The target is an ankyrin repeat protein from Pandoravirus.

Target sequence: MQDGSDAAICDEPTPVFGTDANGESAESINNALPIEIIHMVLTRHLDDRYDWVYARTVCTLWASLLPIVKGNVWYDNGFFASKAAAEGHLSLLQWARAQGIPWNCFACSCAAAYGHLSVLKWLRAEGCPWNGWTCSWAAEKGQLEVLQWARAQDCPWDGGTCHSAAREGHLQVLQWAVANGCPWEAEVCRRVAAESDHDRVIAWIDMHMTSTASCDTLQADALDTTIN

Starting minibinder: GSYYDEDDKKFVYELIDKHSLRLTIKLYEIKSKLEKEGKSKEEIKEALQKEVNYFKQFFYNFLGDFFDDLKEVVEEKLDEAFELVMNE

Modelled complex:
């Protein structure tokens, strides 16, 4: 790995000493730990349940590795943050944010898809952007609690939410989304559910369409009667 | 420099699959709307291709330099969504 990208990457933006603060050269550190191992340490960390036990040690380790990986596309393009969010690693995310590791809307979408509501809440509190993918990916994975919370916070949604729930067979999610005003095209939802053989979703869509059509017909007839 | 491993690639493949699913669903929605409006098959094809191109561009911005290794995968998956919807 070369560290000649801009000012901020893995192999030191400053001149390499013969030694670092601990008497080791920056080149020696790079040579002693292959980038594959460094990457593994930064991406395969302790379970969040135990992060508090190791927080000081883990943060010190991560800080010592940051100059080595800065400028790497995995970290600079938001992939690291998105994967940490998908895996529910809140402490790692908080540390990464403090170090200036960037994120984008996929961090929210990934946290939502994999049911990590506490991560999603924190990402939003810190200003991480989101869009309709947060709702639709939650729906795709059947994450009703996450979807409900996101909607309570005015996360955008569109027909993709209902369609994703229908395609993946998440009937409870589809029912809730429709009842709460999610835009949808029932025939499209039926088609994608049929392609995946989700019979319960198909049956519900058919019954809902029949009930809605009967209600609309009665309302139209009632309006005509009133007008007359 | 730049480094990513097989687990990183697997994660990105999962994101590509989710993006492709969303495109497929969006294409069905557009096609259904335009058929109800009486649009021709050629008009529908043009509208669907425009949406595919929009999804490709948005996803390429997300992939950045990672894209060089995965460009063919993204193109194939998104074009498959187009063909699926158009050929129904």
């Amino acid at each position: 790995m070369q560290d000649g990208s801009d000012a901020a990457i893995c192999d030191e933006p400053t001149p390499v000493f013969g030694t670092d603060a601990n008497g080791e050269s920056a080149e020696s550190i790079n040579n002693a730990l292959p980038i594959e191992i460094i990457h593994m340490v930064l991406t395969r960390h302790l379970d969040d349940r135990y992060d508090w036990v190791y927080a000081r040690t883990v943060c010190t380790l991560w800080a010592s590795l940051l100059p080595i990986v800065k400028g790497n596309v995995w970290y600079d393009n938001g992939f690291f943050a998105s994967k940490a969010a998908a895996e529910g690693h809140l402490s790692l995310l908080q540390w990464a944010r403090a170090q200036g590791i960037p994120w984008n809307c996929f961090a929210c979408s990934c946290a939502a898809a994999y049911g990590h509501l506490s991560v999603l809440k924190w990402l939003r509190a810190e200003g991480c952007p989101w869009n309709g993918w947060t709702c639709s990916w939650a729906a795709e994975k059947g994450q009703l609690e996450v979807l409900q919370w996101a909607r309570a916070q005015d996360c955008p949604w569109d027909g993709g939410t209902c369609h994703s729930a229908a395609r993946e067979g998440h009937l409870q999610v589809l029912q809730w989304a429709v009842a709460n005003g999610c835009p949808w095209e029932a025939e499209v939802c039926r088609r994608v559910a049929a392609e995946s053989d989700h019979d319960r979703v198909i049956a519900w869509i058919d019954m809902h369409m029949t009930s809605t059509a009967s209600c609309d017909t009665l309302q139209a007839d009632a309006l005509d009667t009133t007008i007359n | 420099g730049s480094y990513y491993d097989e687990d990183d690639k697997k994660f990105v493949y999962e994101l590509i699959d989710k993006h492709s699913l969303r495109l497929t669903i969006k294409l069905y929605e557009i096609k259904s709307k335009l058929e109800k409006e009486g649009k021709s098959k050629e008009e529908i094809k043009e509208a669907l291709q425009k949406e595919v191109n929009y999804f490709k561009q948005f996803f390429y911005n997300f992939l950045g330099d990672f894209f060089d290794d995965l460009k063919e995968v993204v193109e194939e998956k998104l074009d498959e969504a187009f063909e699926l919807v158009m050929n129904e």

Nothing here was measured: all structures and binding outcomes are computational predictions.

## Round 1: Position 25

In the binder's first helix, Ile25 rested against the target's His163 and Ser164. Our model suggested that changing isoleucine 25 to tyrosine enhanced recognition of the target. The ring lay against target Gly160 and His163, perhaps covering that surface more fully. This design became the reference, the one to build on and compare against.

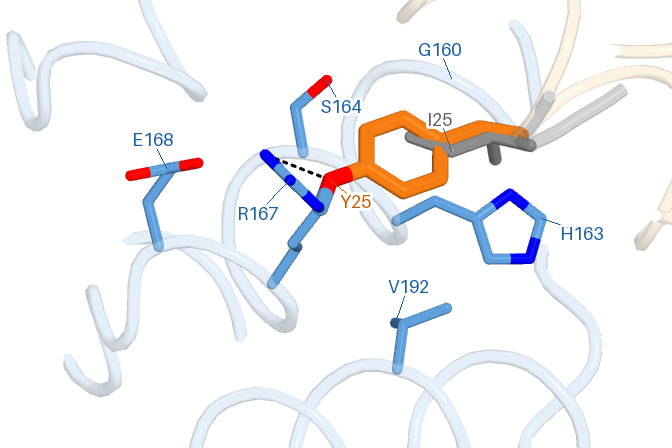
Isoleucine 25 (gray) to tyrosine (orange), with target residues including Gly160, His163 and Ser164 in blue. In every panel, a dashed line is a polar contact in that particular model; the text counts only contacts that most of the models share.

## Round 2: Position 84

Leu84, in the binder's third helix, had no steady target contact. For predicted binding, leucine 84 to lysine was beneficial, and it was kept. The likely reason was a new salt bridge to the target's Glu195.

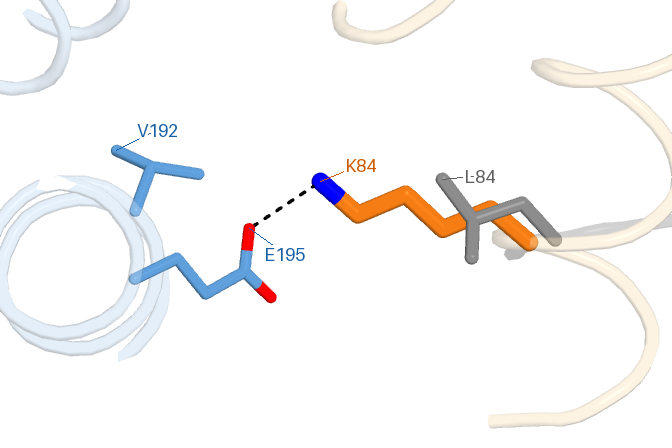
Leucine 84 to lysine, with target Val192 and Glu195.

## Round 3: Position 5

Next came aspartate 5 to serine, at a binder loop position with no consistent partner on the target. The predicted outcome was essentially no change, so the reference stood. Serine only grazed target Glu36, suggesting that neither side chain contributed much.

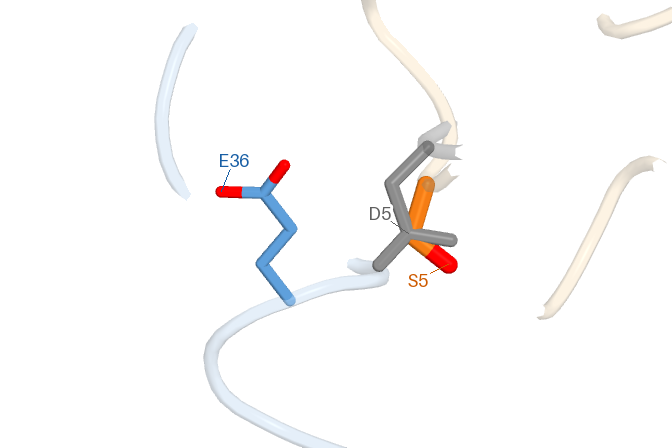
Aspartate 5 to serine, with target Glu36.

## Round 4: Positions 8 and 14

Two changes went into the first helix: aspartate 8 to tryptophan and glutamate 14 to valine. The aspartate had touched target Phe79 and formed a salt bridge with Lys83, while the glutamate hydrogen-bonded to target Tyr114. The predicted effect on binding, judged against the reference, was a large reduction. The binder could not be placed reliably, so lost polar bonds and added bulk are only possible explanations.

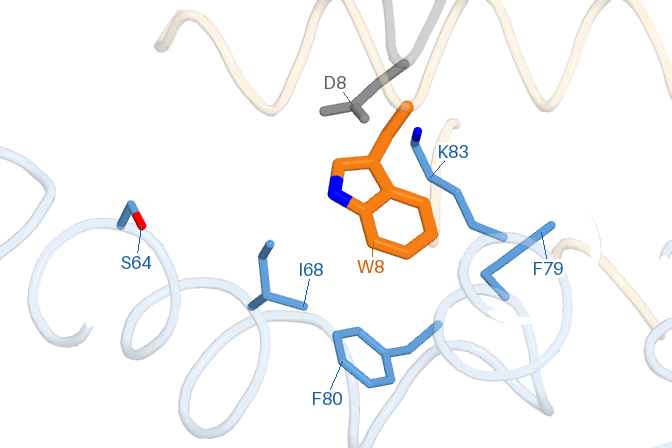
Aspartate 8 to tryptophan, with target Phe79, Phe80 and Lys83.

## Round 5: Positions 3 and 14

This round paired tyrosine 3 to methionine with glutamate 14 to leucine. The loop tyrosine had brushed target Ile68, and the glutamate bonded to target Tyr114. The outcome was a large loss of predicted binding. The binder shifted, with methionine meeting target Asn72 and leucine scarcely reaching Tyr114. Both pairs that removed binder Glu14 fared badly, hinting that its hydrogen bond mattered, though it was never changed alone.

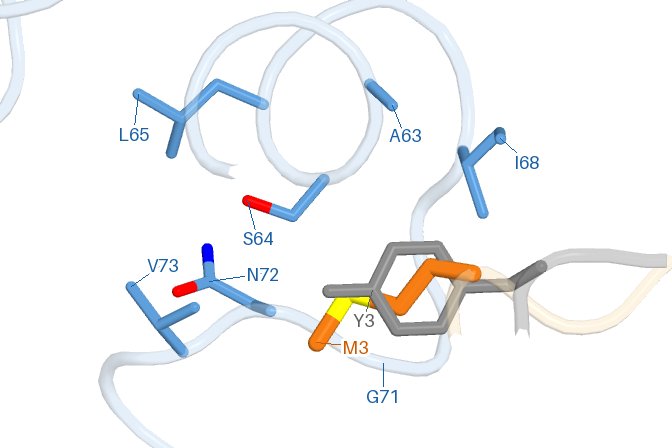
Tyrosine 3 to methionine, with target Ile68 and Asn72.

## Round 6: Position 62

Phe62, in the binder's second helix, sat against target Phe79 and Phe106, with a backbone hydrogen bond to Asn77. Our model suggested that phenylalanine 62 to isoleucine hindered recognition. Isoleucine kept those partners, but binder Asp8 and Phe11 lost contact with target Phe79. The ring may have helped seat the neighboring helix.

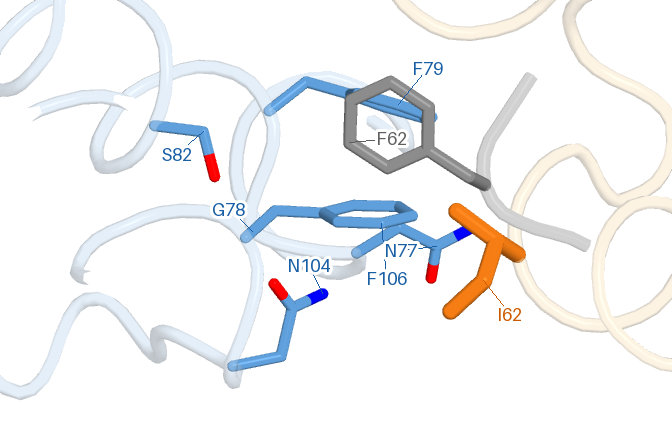
Phenylalanine 62 to isoleucine, with target Asn77, Phe79 and Phe106.

## Round 7: Positions 11 and 28

In the first helix, binder Phe11 nestled among target Phe79, Ser82, Lys83, Ala86 and Cys110, while binder Tyr28 skimmed target His163 and Arg191. For predicted binding, combining phenylalanine 11 to tyrosine with tyrosine 28 to phenylalanine was very harmful. No trustworthy arrangement emerged. Burying a hydroxyl at position 11 could have been costly, but the two changes were not separated.

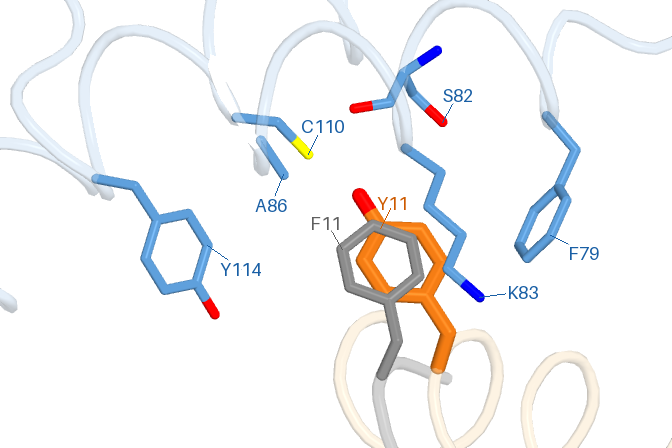
Phenylalanine 11 to tyrosine, with target Phe79, Ala86 and Cys110.

## Round 8: Position 62

Phenylalanine 62 to tyrosine added a hydroxyl to the binder ring lying against target Phe79 and Phe106. The outcome for predicted binding was a decline. Tyrosine left Phe79 and sat against target Asn104, Cys105 and Phe106, possibly because its polar tip did not fit the original site.

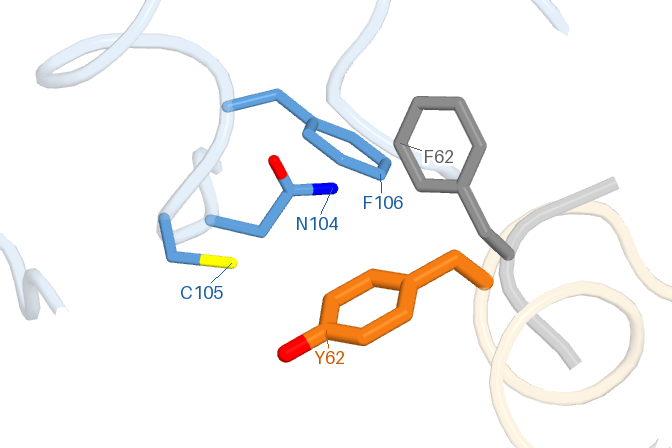
Phenylalanine 62 to tyrosine, with the old binder overlaid on the new pose beside target Asn104, Cys105 and Phe106.

## Round 9: Position 11

Phenylalanine 11 to leucine removed the binder's ring from the target pocket that includes Ser82, Ala86 and Cys110. Against the reference, the effect was a large reduction in modelled binding. Leucine touched target Phe79, Lys83 and Tyr114 but lost the other pocket residues, suggesting it was too small to fill the space.

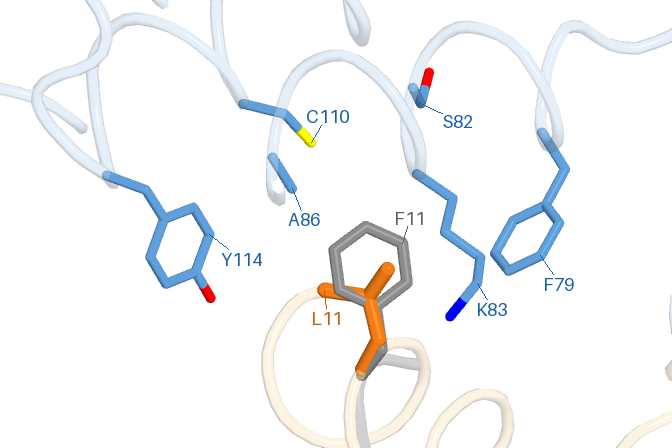
Phenylalanine 11 to leucine, with target Phe79, Ala86, Cys110 and Tyr114.

## Round 10: Position 8

Binder Asp8 leaned on target Phe79 and paired with Lys83. The outcome of aspartate 8 to glutamate was a loss of predicted binding. The longer side chain hydrogen-bonded to target Trp74 and gave up the salt bridge, so reach apparently mattered as well as charge.

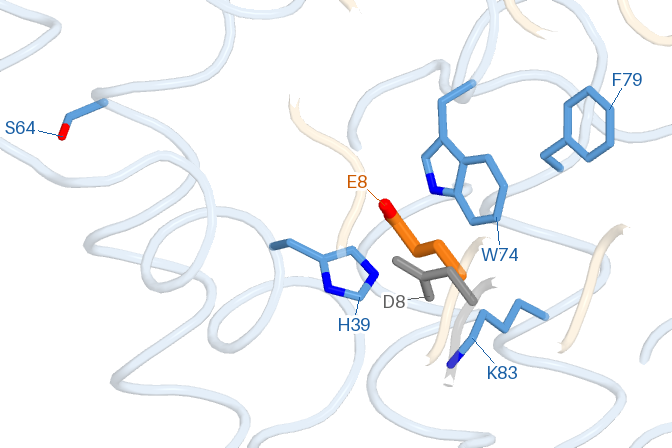
Aspartate 8 to glutamate, with target Trp74, Phe79 and Lys83.

## Round 11: Position 61

Asn61, in the binder's second helix, made glancing contact with target Asn77. Our model suggested that asparagine 61 to tyrosine greatly hindered recognition. Tyrosine's contact was just as faint. Some packing against target Phe79 and Trp133 disappeared elsewhere, but the local contacts did not explain the drop.

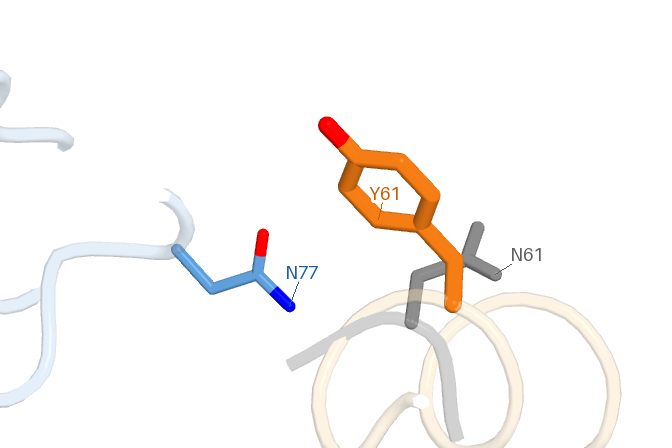
Asparagine 61 to tyrosine, with target Asn77.

## Round 12: Position 18

Lys18, in the binder's first helix, lay along target Tyr114 and Trp137 and formed a salt bridge with Glu140, close to the target's positive Lys141. For predicted binding, lysine 18 to methionine was beneficial, and it joined the reference. Methionine settled against Trp137, Glu140 and Lys141. Nonpolar packing and relief from repulsion probably outweighed the lost salt bridge.

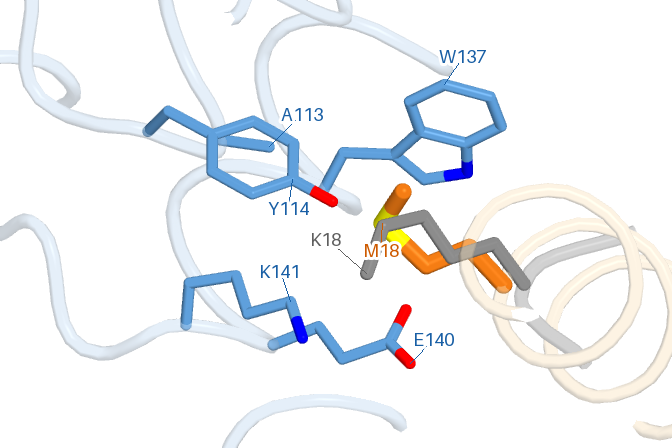
Lysine 18 to methionine, with target Trp137, Glu140 and Lys141.

## Round 13: Position 18

Methionine 18 to arginine then replaced the neutral side chain touching target Trp137, Glu140 and Lys141. The outcome for computed binding was a steep decline. Arginine restored the salt bridge to Glu140 but, like lysine, put a positive charge beside Lys141, a likely cause of the penalty.

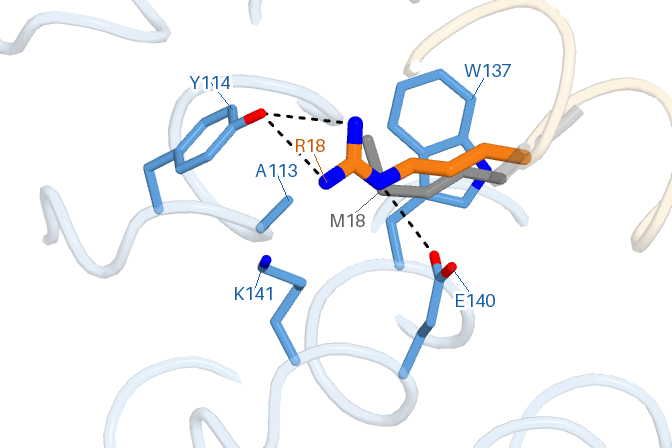
Methionine 18 to arginine, with target Trp137, Glu140 and Lys141.

## Round 14: Positions 25 and 66

Tyrosine 25 to asparagine came with phenylalanine 66 to leucine. The tyrosine had covered target Asp158, Gly159, Gly160 and His163, hydrogen-bonding to the Gly159 backbone, while the loop phenylalanine touched target Val73 and Trp74. Relative to the reference, the predicted effect was a large reduction in binding. Asparagine bonded to target Ser164 but lost Asp158 and Gly159, and leucine retained only Trp74. Either smaller footprint could have been responsible.

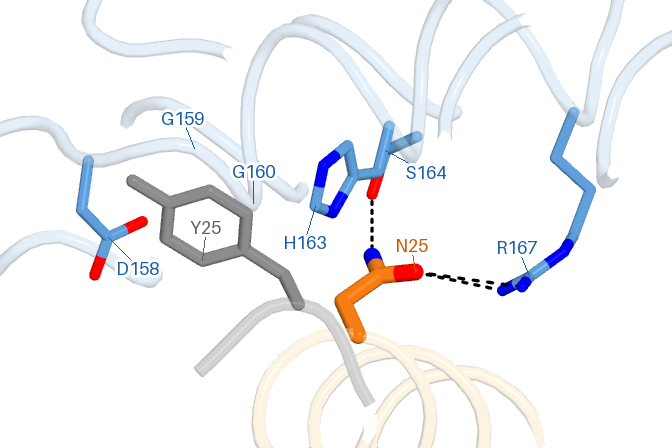
Tyrosine 25 to asparagine, with target Gly159, His163 and Ser164.

## Round 15: Positions 5 and 21

Aspartate 5 to serine returned alongside leucine 21 to asparagine. The aspartate had brushed target Lys83, and the leucine, in the first helix, contacted target Glu140, His163, Ser164 and Arg167. The outcome was a gain in predicted binding, and both changes entered the reference. Serine just reached target Pro67, whereas asparagine hydrogen-bonded to Glu140 and stayed against Arg167. Since the serine alone had been neutral in an earlier reference, the gain more likely came from asparagine suiting this polar patch.

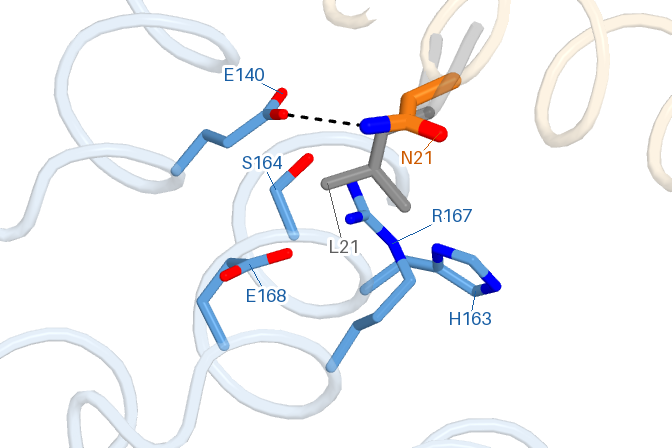
Leucine 21 to asparagine, with target Glu140 and Arg167.

## Round 16: Position 55

Phe55, in the binder's second helix, rested on target Trp133. Our model suggested that phenylalanine 55 to valine hindered recognition. Valine made no lasting target contact, presumably being too short to reach the tryptophan.

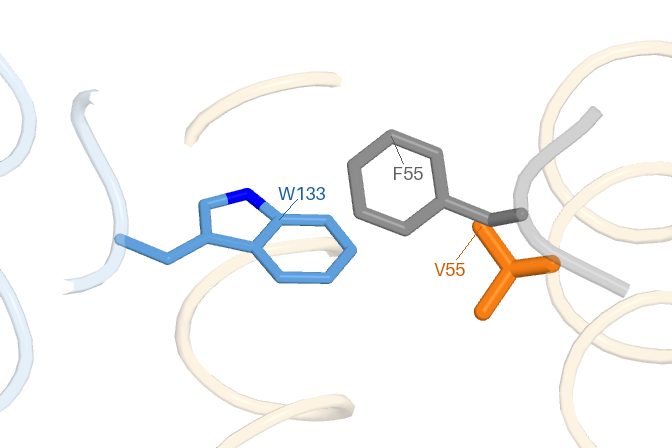
Phenylalanine 55 to valine, with target Trp133.

## Round 17: Positions 29 and 58

Binder Glu29, in the first helix, sat near the target's similarly charged Asp158. Binder Phe58, in the second, touched target Cys105, Phe106 and Trp133. For predicted binding, glutamate 29 to leucine with phenylalanine 58 to isoleucine was inconsequential, and the reference stayed. In a shifted pose, leucine grazed target Glu185, while isoleucine kept Phe106 and Trp133. Reduced repulsion may have offset reduced packing, or neither change mattered much.

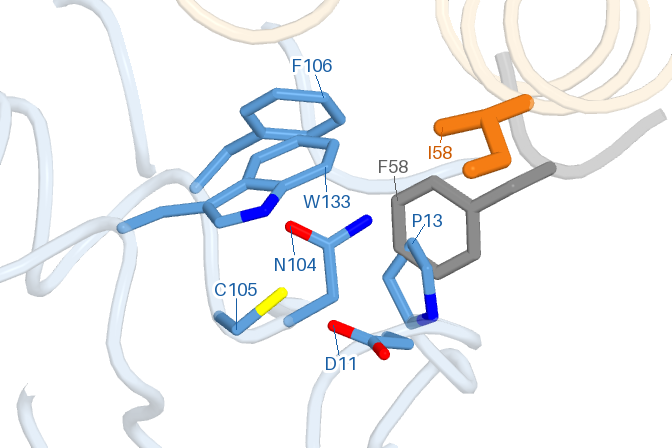
Phenylalanine 58 to isoleucine, with target Cys105, Phe106 and Trp133.

## The resulting design

The round 15 design ranked best, far above the start in predicted binding. It carried aspartate 5 to serine, lysine 18 to methionine, leucine 21 to asparagine, isoleucine 25 to tyrosine and leucine 84 to lysine.

Final sequence: GSYYSEDDKKFVYELIDMHSNRLTYKLYEIKSKLEKEGKSKEEIKEALQKEVNYFKQFFYNFLGDFFDDLKEVVEEKLDEAFEKVMNE

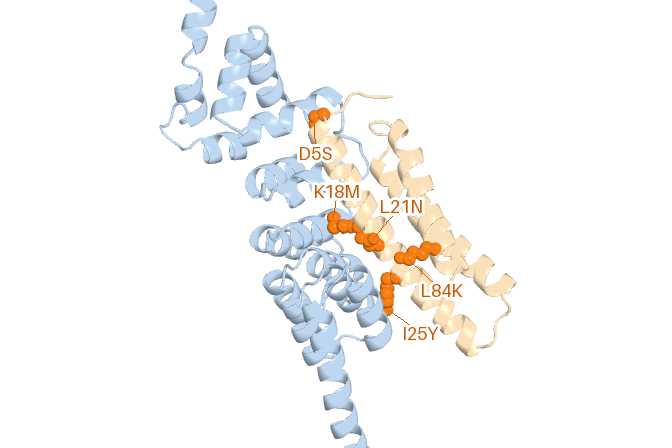
The final complex, with the target pale blue, the binder pale orange and side chains that differ from the start as orange spheres.

## What this target wants

The predictions favor an aromatic core on the binder: Phe11 in the target pocket around Ala86 and Cys110, Phe62 against target Phe79 and Phe106, and Phe55 on target Trp133. Farther along, they favor neutral methionine at binder position 18, against target Trp137, and tyrosine at 25, over target Gly160 and His163.

Around that core, they favor well-matched polar partners: binder Asp8 for target Lys83, binder Lys84 for target Glu195 and, less certainly, binder Asn21 for target Glu140 and binder Glu14 for target Tyr114. Binder position 5 accepted aspartate or serine.

The predictions argue against shrinking the binder's rings at 11, 55 or 62, placing tyrosine at 61 or 62, lengthening the acid at 8, or putting a positive charge at 18 beside the target's Lys141.